Mutations in a nanobody designed against a NIPSNAP domain-containing protein

The starting design is a 118-residue nanobody that sits against its target, a NIPSNAP domain-containing protein from Betaproteobacteria, using all three CDR loops and part of its framework. All structures and binding effects described here come from computation, not measurement.

Target sequence: MIVEERRYSFQPGKLQVFLQRYAEQGMAVQRQYLPHLLGYYVSEVGPLNQITALWGYPSFSAREQWRAALFADPRWTAFLHEVRPLMTQQECRILKAAPFFEQTLANLLKTDLLPGEDNETSIPQP

Starting design: EVQLVESGGGLVQAGGSLRLSCAASGSDIRPGIQRWYRQAPGKQRELVASIIAGTYTEYVDSVKGRFTISRDNAENTLYLQMNSLKPEDTAVYYCWDNSYSTTGRAYWGQGTQVTVSS

Residues are numbered sequentially along each chain, not by an antibody scheme. In CDR1, Ile33 lies against target Gln32 and Pro35. In CDR2, Ile52 and Tyr56 meet target Trp66, and Glu58 hydrogen-bonds to target His36. CDR3 reaches target Gln32, Arg75 and Glu120, while the framework contacts target Ile123 and forms a salt bridge from Asp61 to target Lys110.

Following A53N in round 1, the nanobody is predicted to bind much more strongly. Ala53 in CDR2 has no stable contact, and Asn53 only grazes target Ala69. In CDR3, Ser99 gains a backbone hydrogen bond to target Gln32, and Ser101 loses one to target Arg75. These small shifts do not explain so large a gain. The mutation is carried forward.

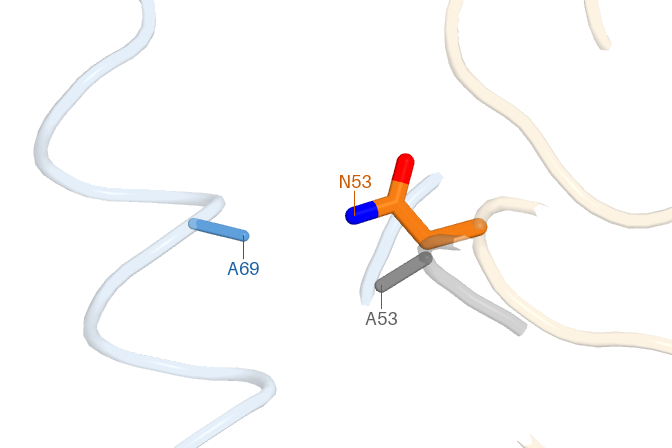
A53N beside target Ala69, with the old side chain in gray, the new one in orange and the target in blue. Here and below, any dashes link polar atoms that lie close in one sampled model; only those that persist from model to model count as bonds in the text.

Round 2 combines E58H, S101M, R105N and Y107H, and the computed consequence for complex formation is a large loss. Beforehand, binder Glu58 hydrogen-bonds to target His36, and binder Arg105 rests on target Glu117. The variant cannot be placed reliably on the target. Losing the acidic partner of target His36 may contribute, but no mutation is isolated, and all four are dropped.

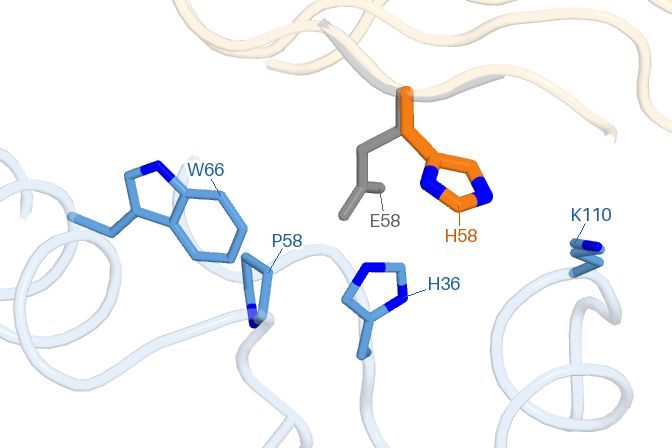
E58H, laid onto the earlier design's pose, with target His36, Pro58, Trp66 and Lys110.

The round 3 mutation, Y56S, is predicted to enhance affinity. The ring of binder Tyr56 spans target Pro58, Ala62 and Trp66, whereas serine contacts only the tryptophan and adds a hydrogen bond to it. Binder Asn53 now settles against target Trp66 and Ala69 and hydrogen-bonds to the backbone of target Tyr33, although binder Asn98 and Ser99 lose hydrogen bonds. The small polar side chain plausibly lets CDR2 fit more closely against the helix. Y56S is kept alongside A53N.

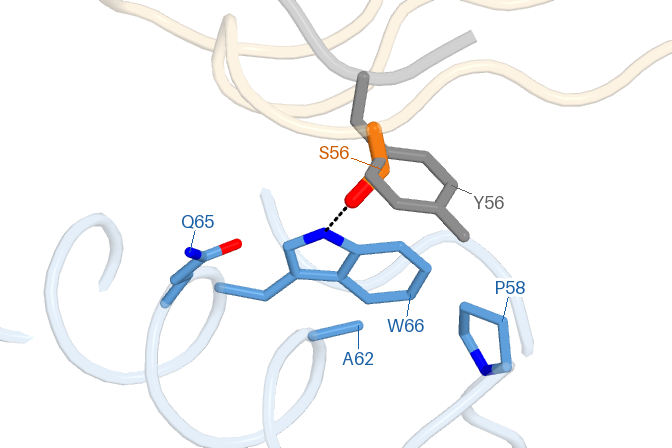
Y56S with target Pro58, Ala62, Gln65 and Trp66.

Next to the best design so far, the round 4 variant with R30Y, S101G, G104M and A106H is modelled to bind far worse. Binder Met104 reaches target Met27 and Ala28, and binder His106 pairs its backbone with those of target Glu117 and Asn119. However, binder Arg30's salt bridge to target Asp73 disappears, as do the contacts of binder Asn53, Thr55 and Thr102 with target Trp66, Gln65 and Arg75, respectively. The additions apparently fail to offset the losses, and the set is discarded.

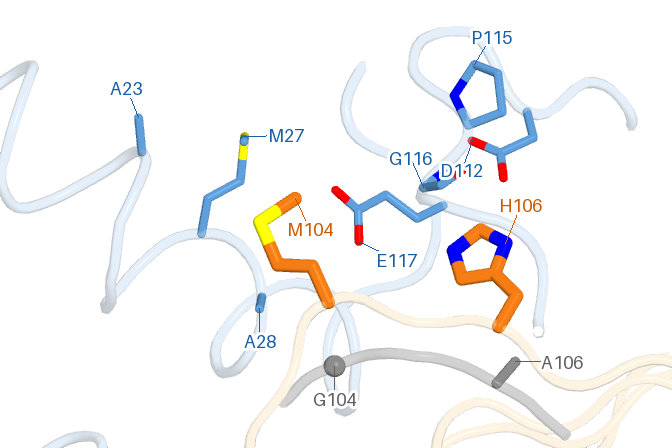
G104M and A106H with target residues including Met27, Ala28, Pro115, Gly116 and Glu117.

Following R105K in round 5, the nanobody is expected to bind about as strongly as before. Arg105 in CDR3 has no stable contact at this stage, while lysine lies along target Glu117, Asp118 and Asn119. A positive charge suits this acidic loop, but both side chains carry one, and the new contacts bring no clear benefit. The design keeps arginine.

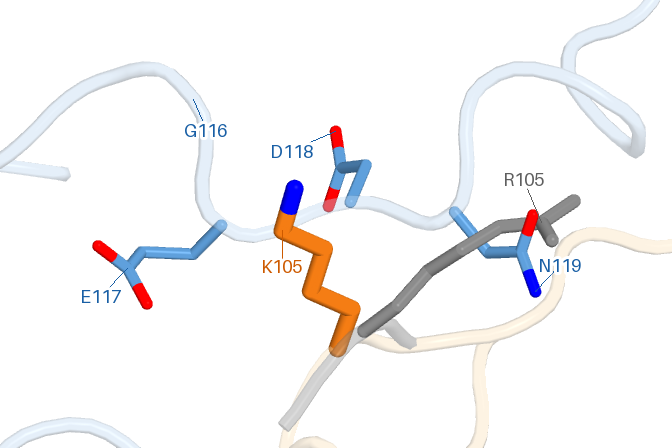
R105K with target Gly116, Glu117, Asp118 and Asn119.

Round 6 introduces G32H, and its predicted effect on complex formation is a large loss. Binder Gly32 only brushes target Gln32 and Tyr33. Histidine presses against both and hydrogen-bonds to the tyrosine, but binder Thr55 and Thr102 lose their hydrogen bonds to target Gln65 and Arg75. The added bulk may shift the nanobody or restrict a CDR1 conformation that glycine allows. Glycine stays.

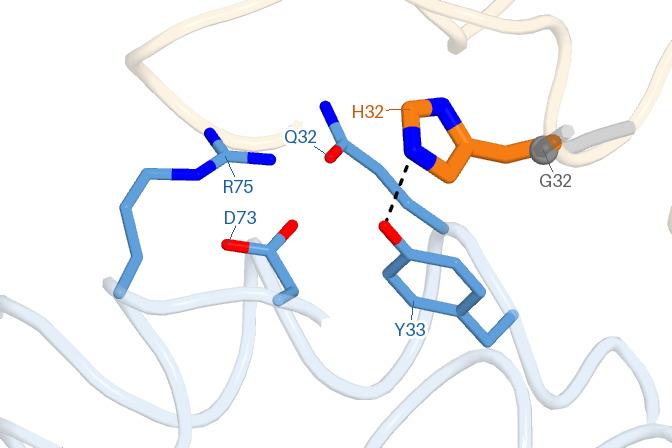
G32H with target Gln32, Tyr33, Asp73 and Arg75.

In round 7, Q34K is computed to lower affinity. Neither side chain at this CDR1 position holds a contact with the target, and the only interface change is that binder Arg45 now meets target Ile123. The contacts do not account for the decline, and the mutation is dropped.

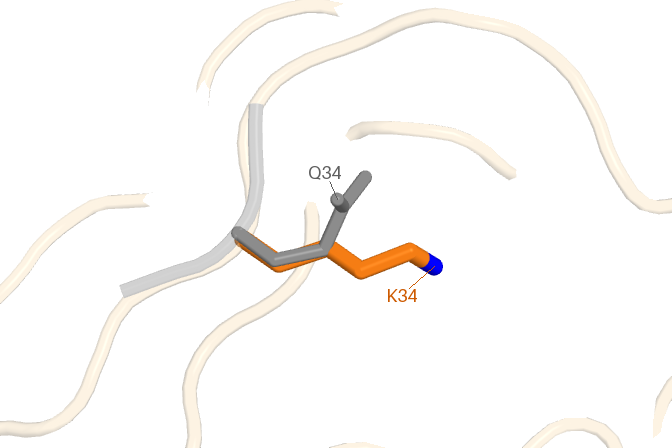
Q34K, with no target residue near enough to be drawn.

Compared with the best design so far, the R35N variant of round 8 is predicted to bind far worse. Binder Arg35 makes only marginal contact with target Pro35, yet its replacement leaves no dependable binding pose. The arginine may support the nanobody's own binding surface, and it is retained.

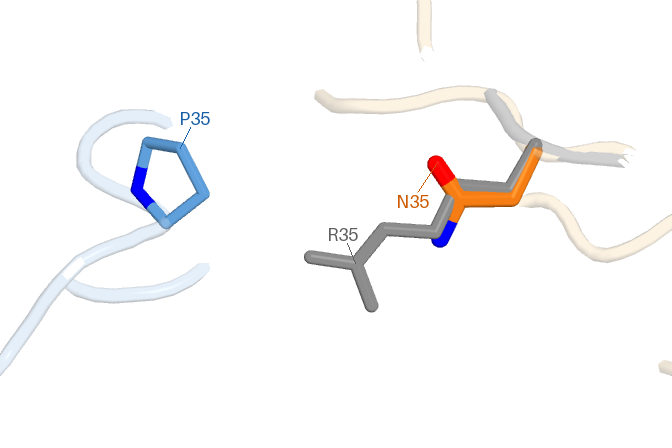
R35N, laid onto the earlier design's pose, with target Pro35.

After S56L in round 9, modelled binding is much weaker. Leucine cannot form the side-chain hydrogen bond that binder Ser56 makes with target Trp66, and the variant has no well-defined placement. Size alone is an unlikely cause, since the larger tyrosine was accommodated earlier. Leucine's branched, nonpolar shape may suit the site poorly. Serine stays.

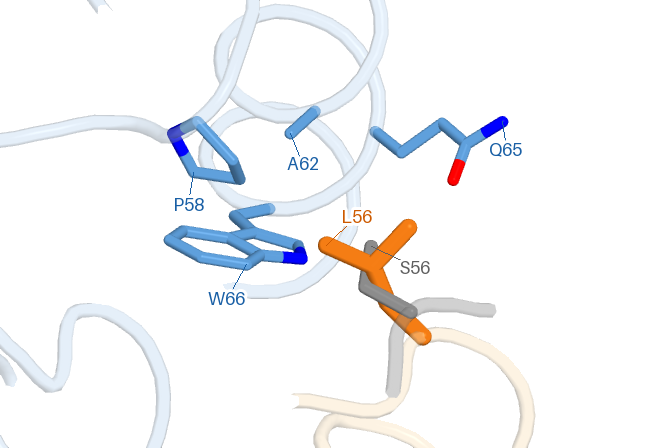
S56L with target Pro58, Ala62, Gln65 and Trp66.

Round 10 brings together I52V, S56F, S101E and T103K, with a large predicted loss in complex formation. Binder Val52 still meets target Pro35 and Trp66, and binder Phe56 covers the patch that tyrosine once did. The hydrogen bond to target Trp66 is gone, and binder Asn53 loses its hold on target Tyr33, Trp66 and Ala69. This mirrors round 3 and points to the ring at position 56, although the other mutations may contribute. None is kept.

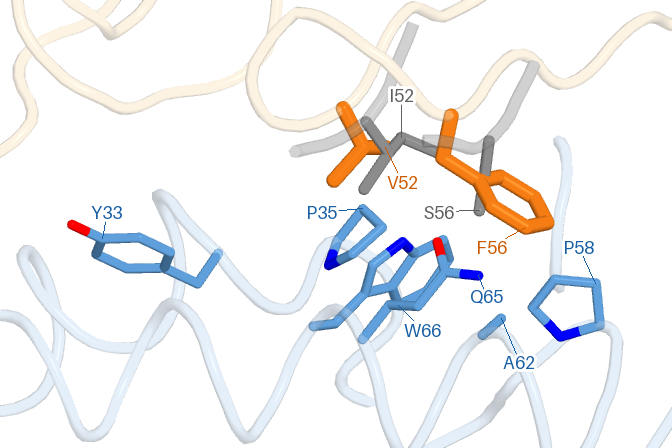
S56F and I52V with target Tyr33, Pro35, Pro58, Ala62, Gln65 and Trp66.

The round 11 mutation, P31N, is predicted to lower affinity sharply. Binder Pro31 rests against target Tyr33, and with asparagine no reliable complex emerges. Proline offers a nonpolar ring to the aromatic side chain and also stiffens CDR1, so either role could matter. It remains in place.

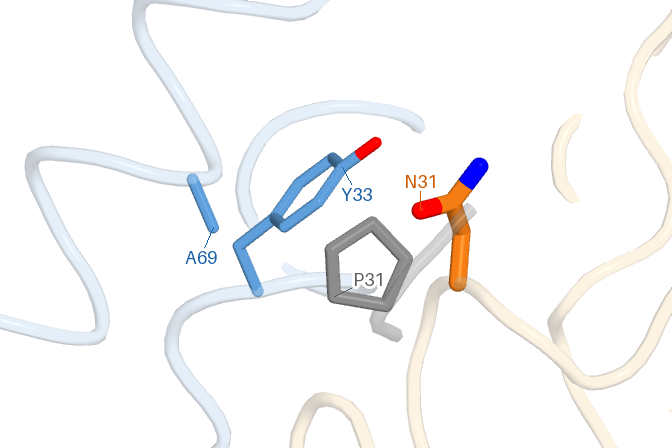
P31N with target Tyr33 and Ala69.

Against the best design so far, the round 12 variant with R30L, P31T, G32Y and T55P is computed to bind far worse. It replaces binder Arg30, Pro31 and Thr55, the respective partners of target Asp73, Tyr33 and Gln65, and its pose is uncertain. The result agrees with the single mutations at binder positions 31 and 32 but cannot be assigned to either. The set is dropped.

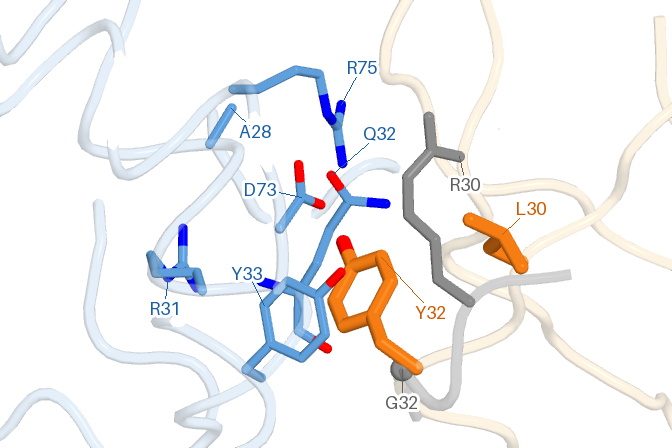
R30L and G32Y, laid onto the earlier design's pose, with target residues including Gln32, Tyr33, Asp73 and Arg75.

Following D28T, I29S, R105K and A106N in round 13, the nanobody is predicted to bind more strongly. Binder positions 28 and 29 make no stable target contact before or after, and binder Lys105 again lies along the acidic loop. Where binder Ala106 had no lasting contact, Asn106 pairs its backbone with those of target Glu117 and Asn119 and hydrogen-bonds to target Asp118. Since R105K alone was neutral, A106N is a plausible contributor, perhaps together with the lysine, but an indirect effect of the CDR1 mutations is not excluded. All four are carried forward.

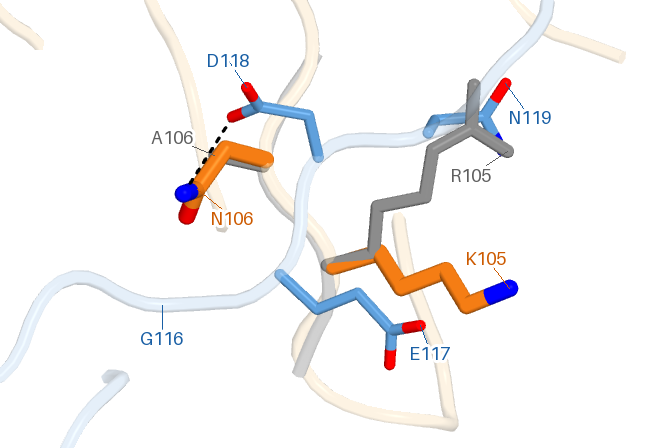
A106N and R105K with target Gly116, Glu117, Asp118 and Asn119.

Round 14 applies T55K, S56R, Y59L and Y107N, and the modelled consequence is a large loss of binding. Binder Thr55, Ser56 and Tyr107 previously engage target Gln65, Trp66 and Asn119, respectively, and the variant finds no convincing pose. Long cationic side chains may crowd CDR2 against the helix, though the loss of the tyrosines could also matter. None is adopted.

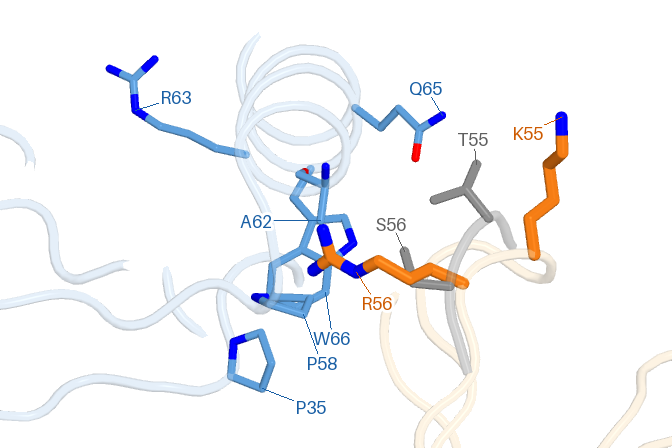
S56R and T55K, laid onto the earlier design's pose, with target residues including Ala62, Arg63, Gln65 and Trp66.

In round 15, the combination of I33A, I52Y, S99H and N106Y is predicted to reduce affinity greatly. It alters both binder isoleucines that meet target Pro35, shrinking one and enlarging the other, and removes the asparagine bonded to target Asp118. The resulting complex is too uncertain to show new contacts or to separate these possible causes. The set is discarded.

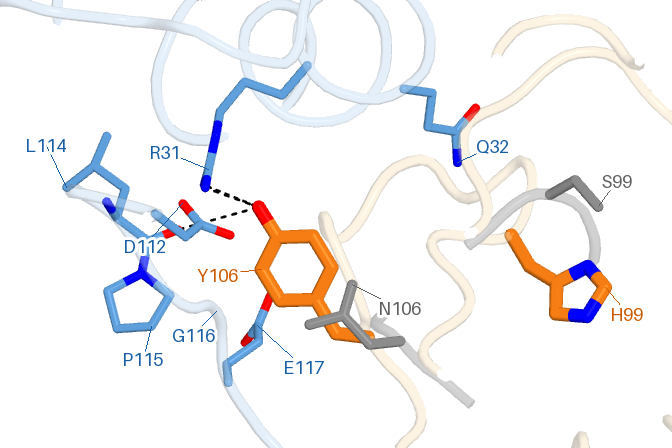
N106Y and S99H with target residues including Arg31, Gln32, Pro115, Gly116 and Glu117.

Relative to the best design so far, the round 16 variant with I33V, E58N, K105R and N106A is expected to bind far worse. It trims binder Ile33 beside target Gln32, Tyr33 and Pro35, replaces the glutamate bonded to target His36, and undoes both CDR3 mutations of round 13. No reliable pose remains. Earlier designs held a pose with binder Arg105 and Ala106, which casts suspicion on I33V or E58N without isolating either. All four are dropped.

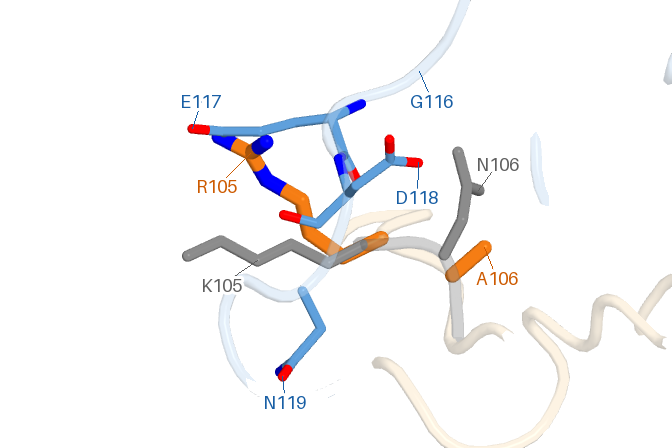
K105R and N106A, laid onto the earlier design's pose, with target Gly116, Glu117, Asp118 and Asn119.

Following N53A, Y100F, K105R and N106G in round 17, predicted binding is much weaker. Binder Ala53 still meets target Trp66 but no longer reaches target Tyr33 or Ala69. In CDR3, Arg105 moves to target Glu120, Gly106 only skims target Asn119, and position 100 stays out of steady contact. Binder Trp108 also loses its hydrogen bond to target Asp118. Weakening at both the helices and the acidic loop probably contributes, and the mutations are not kept.

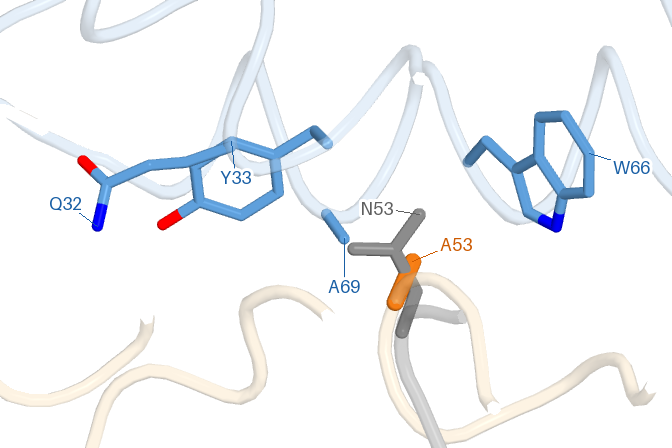
N53A with target Gln32, Tyr33, Trp66 and Ala69.

The best design overall comes from round 13 and carries D28T, I29S, A53N, Y56S, R105K and A106N. It is predicted to bind far better than the starting design, and its interface is modelled with confidence.

Final design: EVQLVESGGGLVQAGGSLRLSCAASGSTSRPGIQRWYRQAPGKQRELVASIINGTSTEYVDSVKGRFTISRDNAENTLYLQMNSLKPEDTAVYYCWDNSYSTTGKNYWGQGTQVTVSS

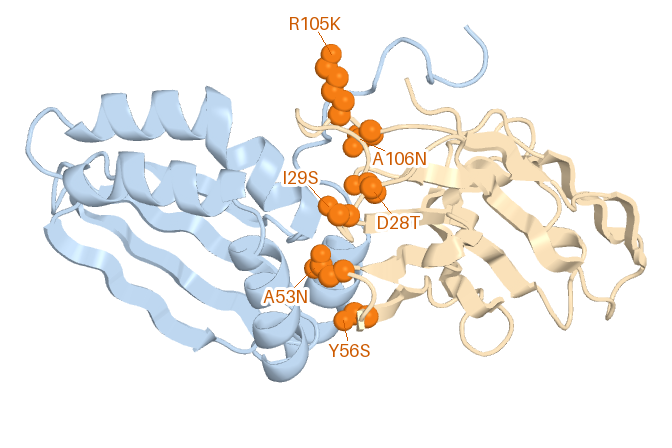
The whole final complex, with the target in pale blue, the binder in pale orange and the side chains that differ from the start as orange spheres.

The predictions favor compact polar side chains where CDR2 meets the target's helices. Binder Asn53 bonds to the backbone of target Tyr33, binder Ser56 bonds to target Trp66, and each choice is supported by a single mutation. Around them, the favored design keeps nonpolar binder Pro31, Ile33 and Ile52 over the patch formed by target Tyr33, Pro35 and Trp66, with acidic binder Glu58 and Asp61 facing target His36 and Lys110. The target's acidic loop from Glu117 to Asn119 is held by binder Lys105, Asn106, Tyr107 and Trp108, which supply positive charge, hydrogen bonds and aromatic surface, although the benefit there is inferred from combined mutations.

The predictions disfavor leucine or an aromatic ring at binder position 56, bulk in place of binder Gly32, and the replacements tried at binder Pro31, Gln34 and Arg35, even though the last two make little or no target contact. They also give no reason to add contacts for their own sake, especially when the fit of CDR2 against the helices is loosened in exchange.